The target is large ribosomal subunit protein uL18.

Target sequence: MKVDRKTATHRRHQRIRRKIAGTPEQPRLAVYRSNRHIYAQVIDDVHQRTLVAASTLEAPLRSGEEGTATCEAATAVGRLVAERAKEKGITAVVFDRGGKLYHGRVKAVADAAREAGLDF

Starting binder sequence: QSEKIKIVEKVKKKSDIKSAYRELRKLIDENGRDLLDMIYRGARKDKFPVSEFVEELNDFIEYIESQ

Computed backbone of the complex, before any changes:
């Protein structure tokens, strides 16, 4: 029988961070970076479904290896995913930086998405 | 985890990215399937070298296991 309040609080906090969750009304804007590419998804975690997405794998954004893992590529991904979200009537999101620091390519995706009209 | 790595090793040997995608998809919960679909679709359209697809899969596996 556990009554350790510190452990319980810590576990609850960790689960909350792991479960930054999107809803249909405020879906989750998630950013994933591989060594070669940048991906952004707008996710409805209630239905476990990606509503829109964009990545440097796509012909409009793919410009060769030099252009797929840079802050410029991240800006293009953020702009494109936000435009696609707005086409589906999505304007409010919750941003999920995936445990990464808010700088560099992750920041570039977020800044571009805000500039294109997403609210978060 | 070792089963996912074995699937990636099969890609190296067989260059069969479709079979590997299908097998890996069965091992991954909803959190990763849409992302895997994006990777596979990109690899098909741009005819990734097998080595590039393998690198992308290894990065992906590392990411989903860390979540």
């Amino acid at each position: 029988m556990k009554v350790d309040r510190k452990t319980a609080t810590h576990r609850r906090h960790q689960r909350i961070r792991r479960k930054i969750a999107g809803t249909p009304e405020q879906p989750r804007l998630a950013v994933y970076r591989s060594n070669r590419h940048i991906y952004a998804q707008v996710i409805d975690d209630v239905h476990q479904r990606t509503l829109v997405a964009a990545s440097t794998l796509e012909a409009p954004l793919r410009s060769g290896e030099e252009g797929t893992a840079t802050c410029e590529a991240a800006t293009a991904v953020g702009r494109l995913v936000a435009e696609r979200a707005k086409e589906k009537g999505i304007t409010a999101v919750v941003f999920d930086r995936g445990g990464k620091l808010y700088h560099g390519r992750v920041k570039a995706v977020a800044d571009a998405a805000r500039e294109a009209g997403l609210d978060f | 985890q070792s089963e996912k790595i074995k699937i990636v090793e099969k890609v190296k040997k067989k260059s069969d990215i479709k079979s590997a995608y299908r097998e890996l998809r069965k091992l991954i919960d909803e959190n990763g399937r849409d992302l895997l679909d994006m990777i596979y679709r990109g690899a098909r359209k741009d005819k990734f070298p097998v080595s590039e697809f393998v690198e992308e899969l290894n990065d992906f596996i590392e990411y989903i296991e860390s979540q």

All structures and effects on binding described here are computed predictions, not measurements.

The first mutant carries D46Y and E52W, and its predicted affinity matches that of the starting design. In a binder loop, Tyr46 gives up the aspartate's salt bridge to target Arg62, but lies against Leu57, Glu58, Ala59 and Arg62 and hydrogen-bonds to the Ala59 backbone. In helix 4, Glu52 rests on target Arg36, whereas Trp52 only grazes Arg36 and Arg62. Gains and losses may cancel, and the starting sequence remains the working design.

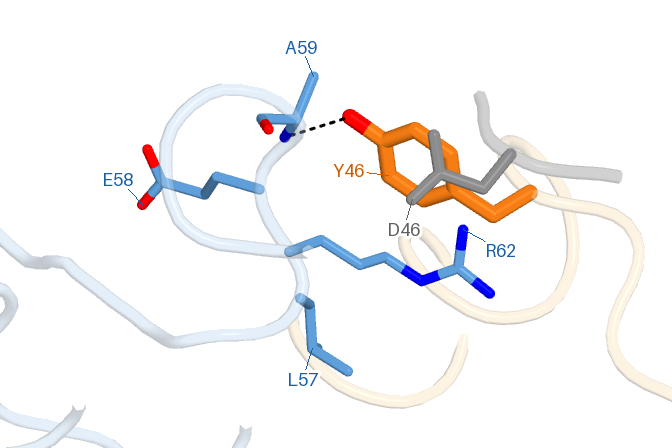
D46Y beside target Leu57, Glu58, Ala59 and Arg62, with the old side chain gray, the new one orange and target residues blue. Only one of the repeated predictions is pictured each time, with dashes for its possible hydrogen bonds; the discussion ignores those that don't recur across predictions.

D59N with F60W is predicted to be very harmful to binding. In helix 4, Asn59 loses the aspartate's hydrogen bonds to target Asn35, keeps contact with Ser34 and forms a backbone hydrogen bond to Tyr32. Trp60 retains the phenylalanine's backbone bond to Tyr32, while binder Asp34 loses its bond to the target Thr50 backbone. Either the lost polar contacts or the larger ring could be responsible.

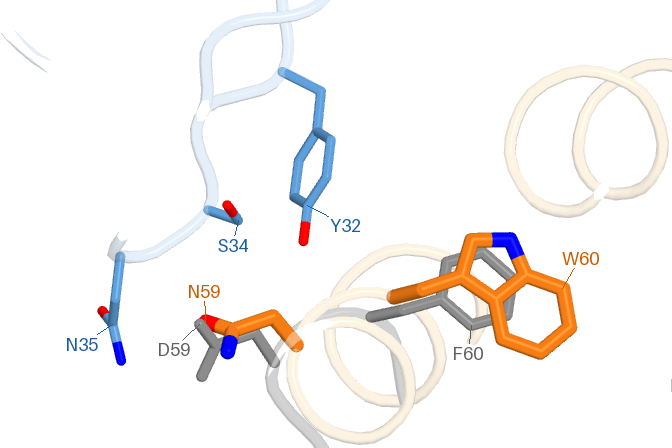
D59N and F60W beside target Tyr32, Ser34 and Asn35.

Given N31R, modelled binding drops sharply. Asn31, in helix 3, has no persistent contact with the target, and the arginine mutant cannot be placed reliably, so the contacts offer no explanation.

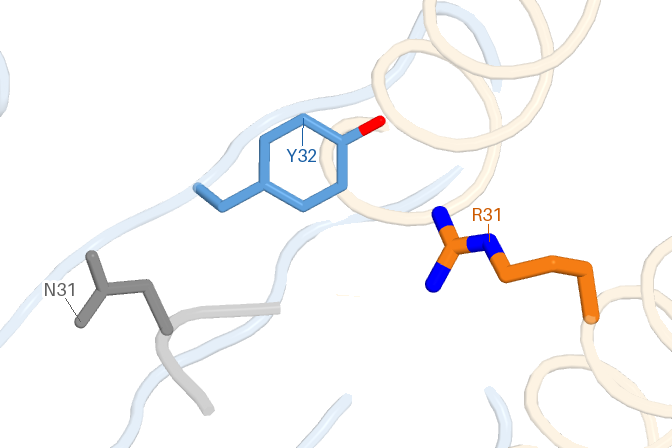
N31R overlaid on the earlier pose, near target Tyr32.

E56Q with D59S seems to diminish predicted affinity greatly. In the working design, Glu56 hydrogen-bonds to target Ser34 and Tyr39, and Asp59 to Asn35. The mutant has no dependable binding mode. Carboxylates are strong hydrogen-bond acceptors and may anchor helix 4, although the two mutations cannot be judged separately.

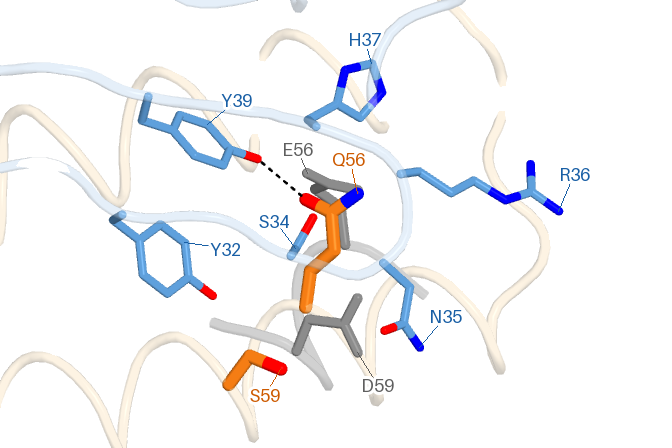
E56Q and D59S beside target Tyr32, Ser34, Asn35 and Tyr39.

For L35E with Y63L, computed affinity is much diminished, and the placement of the binder becomes uncertain. Leu35 in helix 3 normally sits against target Tyr32 and Tyr39, and Tyr63 in helix 4 against Tyr32. A carboxylate is probably costly to bury on these rings, and Leu63 may cover Tyr32 less well.

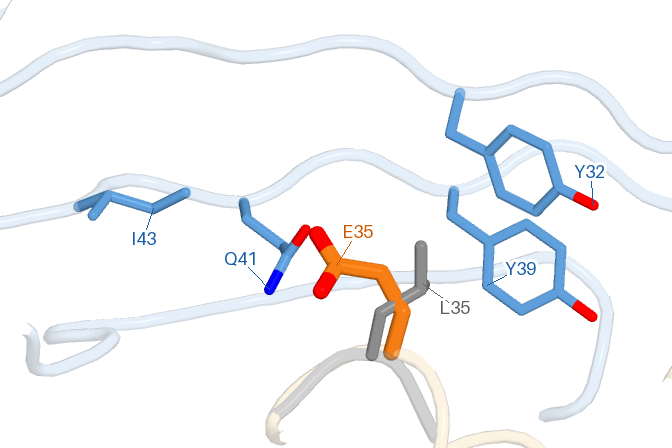
L35E overlaid on the earlier pose, beside target Tyr32, Tyr39, Gln41 and Ile43.

R33F with R44I is expected to harm binding severely. Neither helix 3 position touches the target consistently, before or after mutation, yet the binder shifts and its Met38 picks up target Ala54. The contacts do not account for the loss.

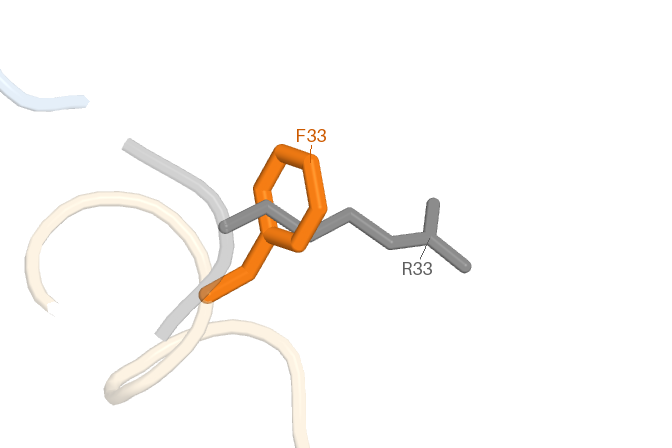
R33F, with no target residue near enough to be drawn.

With D34E and I39S, predicted binding falls steeply and no reliable complex emerges. In helix 3, Asp34 hydrogen-bonds to the side chain and backbone of target Thr50, and Ile39 contacts Tyr39. The longer glutamate may fit poorly, or the small, polar serine may leave the tyrosine uncovered.

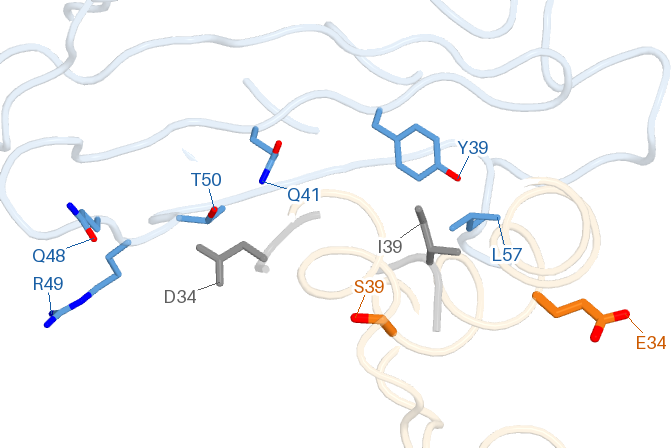
D34E and I39S overlaid on the earlier pose, beside target Tyr39, Gln48, Arg49 and Thr50.

D34L seems to enhance computed affinity. Leu34 exchanges the aspartate's bonds to target Thr50 for packing against Ile43, Gln48 and Arg49, plus a backbone hydrogen bond to Gln41. Binder Asn31 also gains a hydrogen bond to target Arg28. Isoleucine and the aliphatic stems of its polar neighbours plausibly suit a nonpolar partner better than an acid. This mutant becomes the working design.

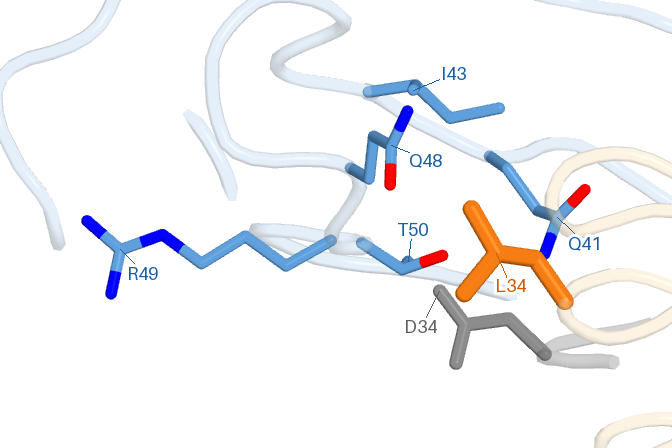
D34L beside target Gln41, Ile43, Gln48, Arg49 and Thr50.

Under M38Q, predicted affinity is retained. Met38 in helix 3 lies across target Tyr39, Gln41, Ala53, Ala54 and Ser55. Gln38 packs less widely, on Tyr39, Gln41 and Ala53, but hydrogen-bonds to Gln41 and to the backbones of Ala40 and Ala54. Polar bonds apparently make up for lost packing, and the working design keeps Met38.

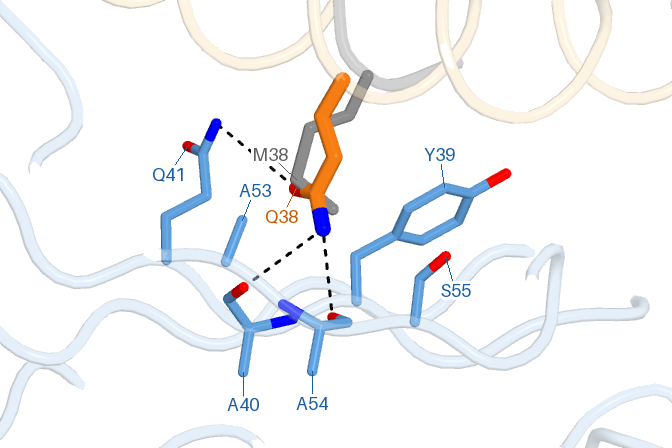
M38Q beside target Tyr39, Ala40, Gln41, Ala53 and Ala54.

E56W is predicted to be highly detrimental to binding. Glu56 hydrogen-bonds to target Ser34 and Tyr39 and rests on His37, whereas the tryptophan mutant finds no convincing pose. A bulky indole presumably cannot replace a carboxylate as acceptor for these hydroxyls.

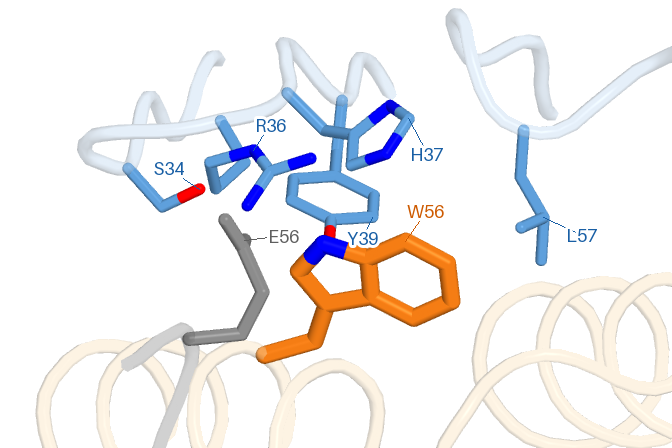
E56W beside target Ser34, His37 and Tyr39.

Given K13S and N31R, modelled binding rises. Loop position 13 stays clear of the target. Where Asn31 bonded to target Arg28, Arg31 packs along it despite their like charges, forms a salt bridge with Asp45 and hydrogen-bonds to the Ile20 backbone. Binder Glu52 gains a salt bridge to target Arg36. Since N31R fared badly in the starting design, Leu34 may be what positions it, though Ser13 could also contribute. Both mutations enter the working design.

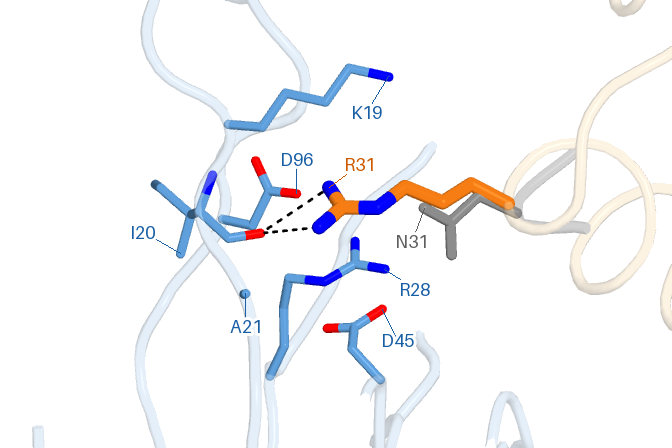
N31R beside target Ile20, Arg28 and Asp45.

E52Q seems to cut predicted affinity drastically. Glu52 now forms salt bridges with target Arg36 and Arg62, while Gln52 merely touches Arg36. Binder Asp46 pairs with Arg62 instead, but Arg31 loses its hold on target Ile20 and Arg28, and Leu34 its bond to Gln41. The charge probably matters in this arrangement; Trp52 was tolerated earlier, but alongside Tyr46 and before Glu52 made these bridges.

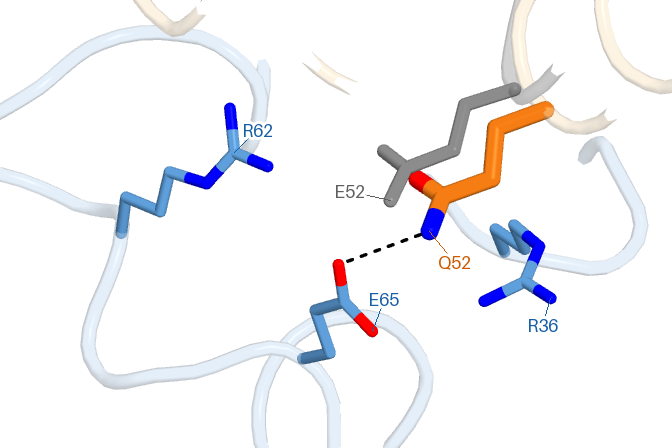
E52Q beside target Arg36 and Arg62.

For K10R with L34M, computed affinity is diminished. Position 10, in helix 1, makes no lasting contact in either form. Met34 leaves the leucine's site at target Ile43 and Arg49 for Thr50, Val52 and Ala53, and the binder shifts, drawing Arg31 away from target Ile20 and Arg28. The longer, flexible methionine may favor another register, although K10R is not tested alone.

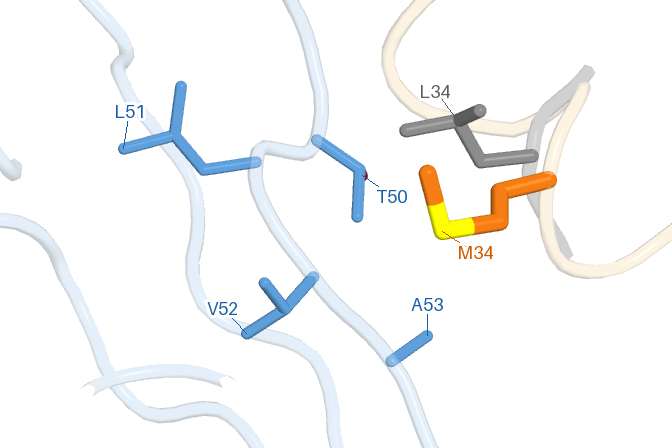
L34M beside target Thr50, Val52 and Ala53, with the old binder overlaid on the new pose.

E52A with E56Q is expected to be very damaging to binding. Ala52 cannot reach target Arg36 or Arg62. Gln56 abandons Ser34, His37 and Tyr39 for Leu57, with which binder Phe48 loses contact. Removing these acids likely detaches helix 4 from its polar partners, consistent with the losses from E52Q and E56W.

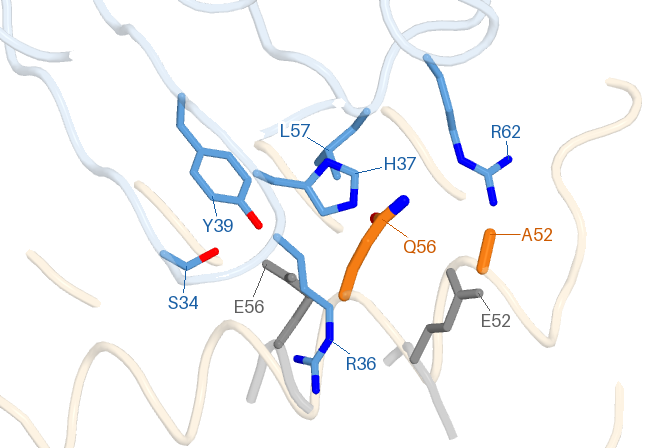
E52A and E56Q beside target Ser34, Arg36, Tyr39, Leu57 and Arg62.

With D46F, predicted binding stays level. Asp46 only brushes target Leu57, Glu58, Ala59 and Arg62, and Phe46 settles against the first three. As with tyrosine, a ring brings no evident benefit, suggesting a permissive edge of the interface. Asp46 is kept.

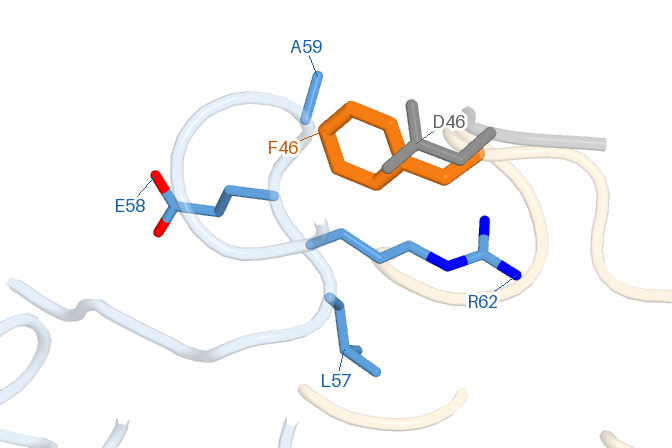
D46F beside target Leu57, Glu58, Ala59 and Arg62.

R33F on its own seems to lower modelled affinity substantially. Neither side chain engages the target, but the binder moves, and its Arg31 leaves target Ile20 and Arg28 for Ile43 and Gln48. This mutation could thus explain the earlier loss with R44I. The contacts do not show why, but Arg33 may help position helix 3 indirectly.

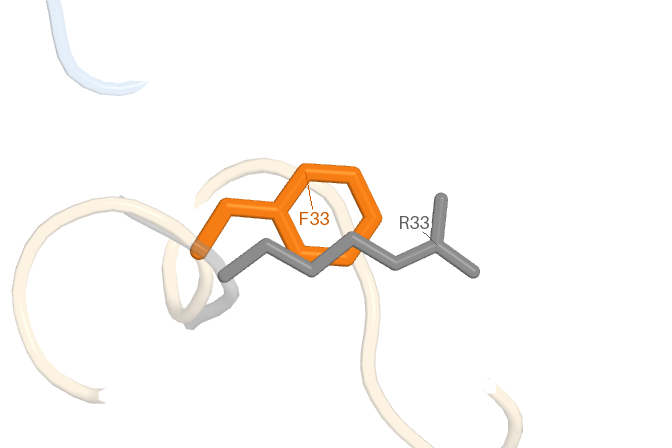
R33F with the old binder overlaid on the new pose and no target residue near enough to be drawn.

For F48L with F60L, predicted affinity is improved. In the loop, Phe48 touches target His37, Leu57 and Arg62, and Leu48 only Leu57. Leu60 preserves the backbone hydrogen bond to target Tyr32. Binder Asp46 gains packing on target Leu57 and a backbone bond to Arg62, while helix 3 sheds some packing. Smaller side chains may let the binder seat better, but the contacts do not clearly explain the gain or assign it to either mutation. Both join the working design.

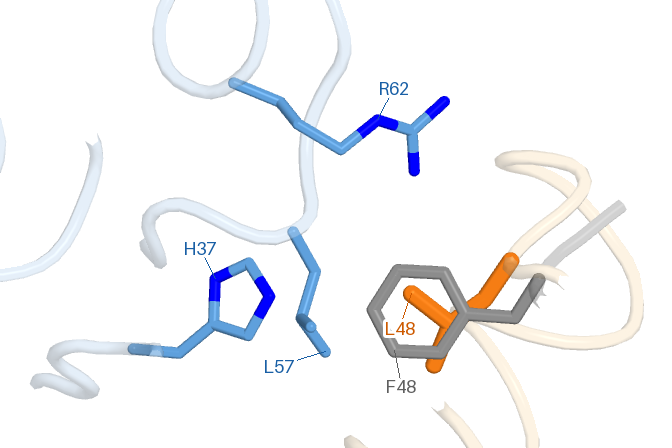
F48L beside target His37, Leu57 and Arg62.

L34V is predicted to harm binding greatly. Val34 touches only target Gln41, losing the leucine's backbone bond to it and its packing on Ile43 and Arg49. Binder Arg31 also lets go of target Ile20, Arg28 and Asp45. The shorter, β-branched valine probably cannot fill the site that keeps this part of helix 3 in place.

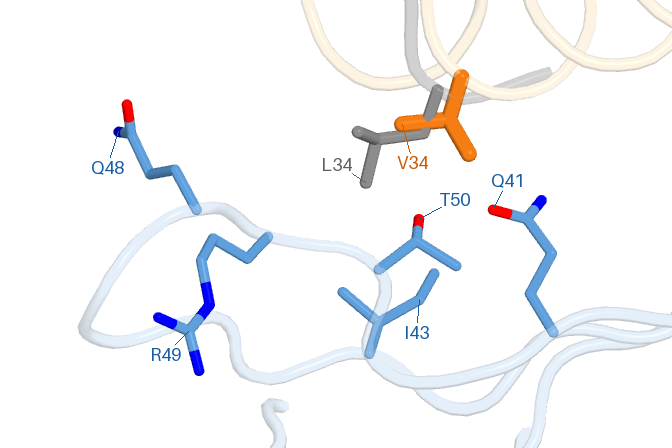
L34V beside target Gln41, Ile43 and Arg49.

Given E56K, computed binding drops markedly and the binder adopts a different pose. Lys56 forsakes target Ser34, His37 and Tyr39, contacts Leu57 and its backbone, and lies near the like-charged Arg62. Lysine cannot accept the glutamate's hydrogen bonds and is probably repelled by this basic surface.

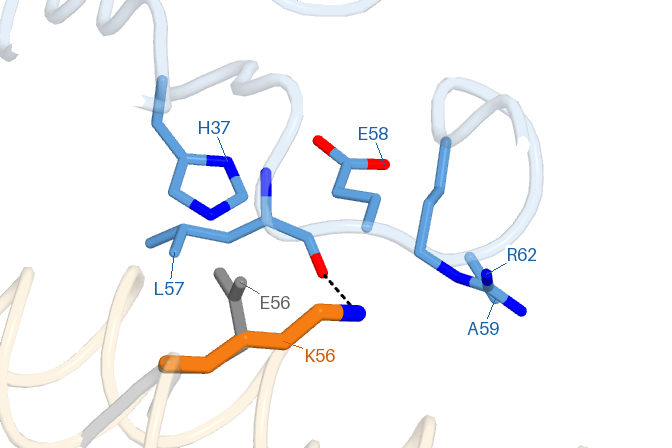
E56K beside target His37, Leu57 and Arg62, with the old binder overlaid on the new pose.

The best design overall carries K13S, N31R, D34L, F48L and F60L. Its interface is modelled with confidence, and its predicted binding is far better than that of the starting design.

Final binder sequence: QSEKIKIVEKVKSKSDIKSAYRELRKLIDERGRLLLDMIYRGARKDKLPVSEFVEELNDLIEYIESQ

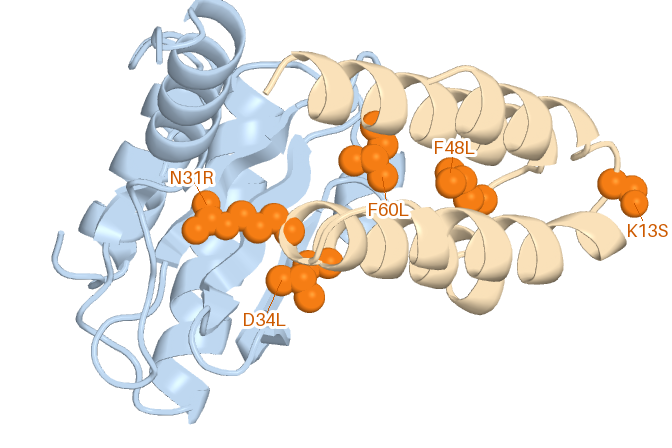
The final complex, with the target pale blue, the binder pale orange and side chains that differ from the start shown as orange spheres.

The predictions favor a binder with a mainly nonpolar helix 3 face against the target's strands and an acidic helix 4 against its Ser34–His37 loop. At binder position 34 they favor leucine, packed on target Ile43 and Arg49. With that leucine and Ser13 present, Arg31 reaches target Ile20, Arg28 and Asp45. Binder Leu35, Ile39 and Tyr63 cover target Tyr32 and Tyr39, and position 38 accepts methionine or glutamine. On helix 4, the favored residues are Glu56 for target Ser34 and Tyr39, Glu52 near the arginines and Glu55 paired with Arg36. Asp59 bonds to target Asn35, though it is only tested alongside other mutations. Leucines at 48 and 60 are favored as a pair, and position 46 tolerates an acid or an aromatic ring.

The predictions argue against replacing Glu56 with a bulky, neutral or basic residue, putting glutamine at 52 or valine at 34, and probably against methionine at 34 or polar residues at 35 and 39. They also disfavor phenylalanine in place of Arg33, even though that position makes no sustained contact with the target.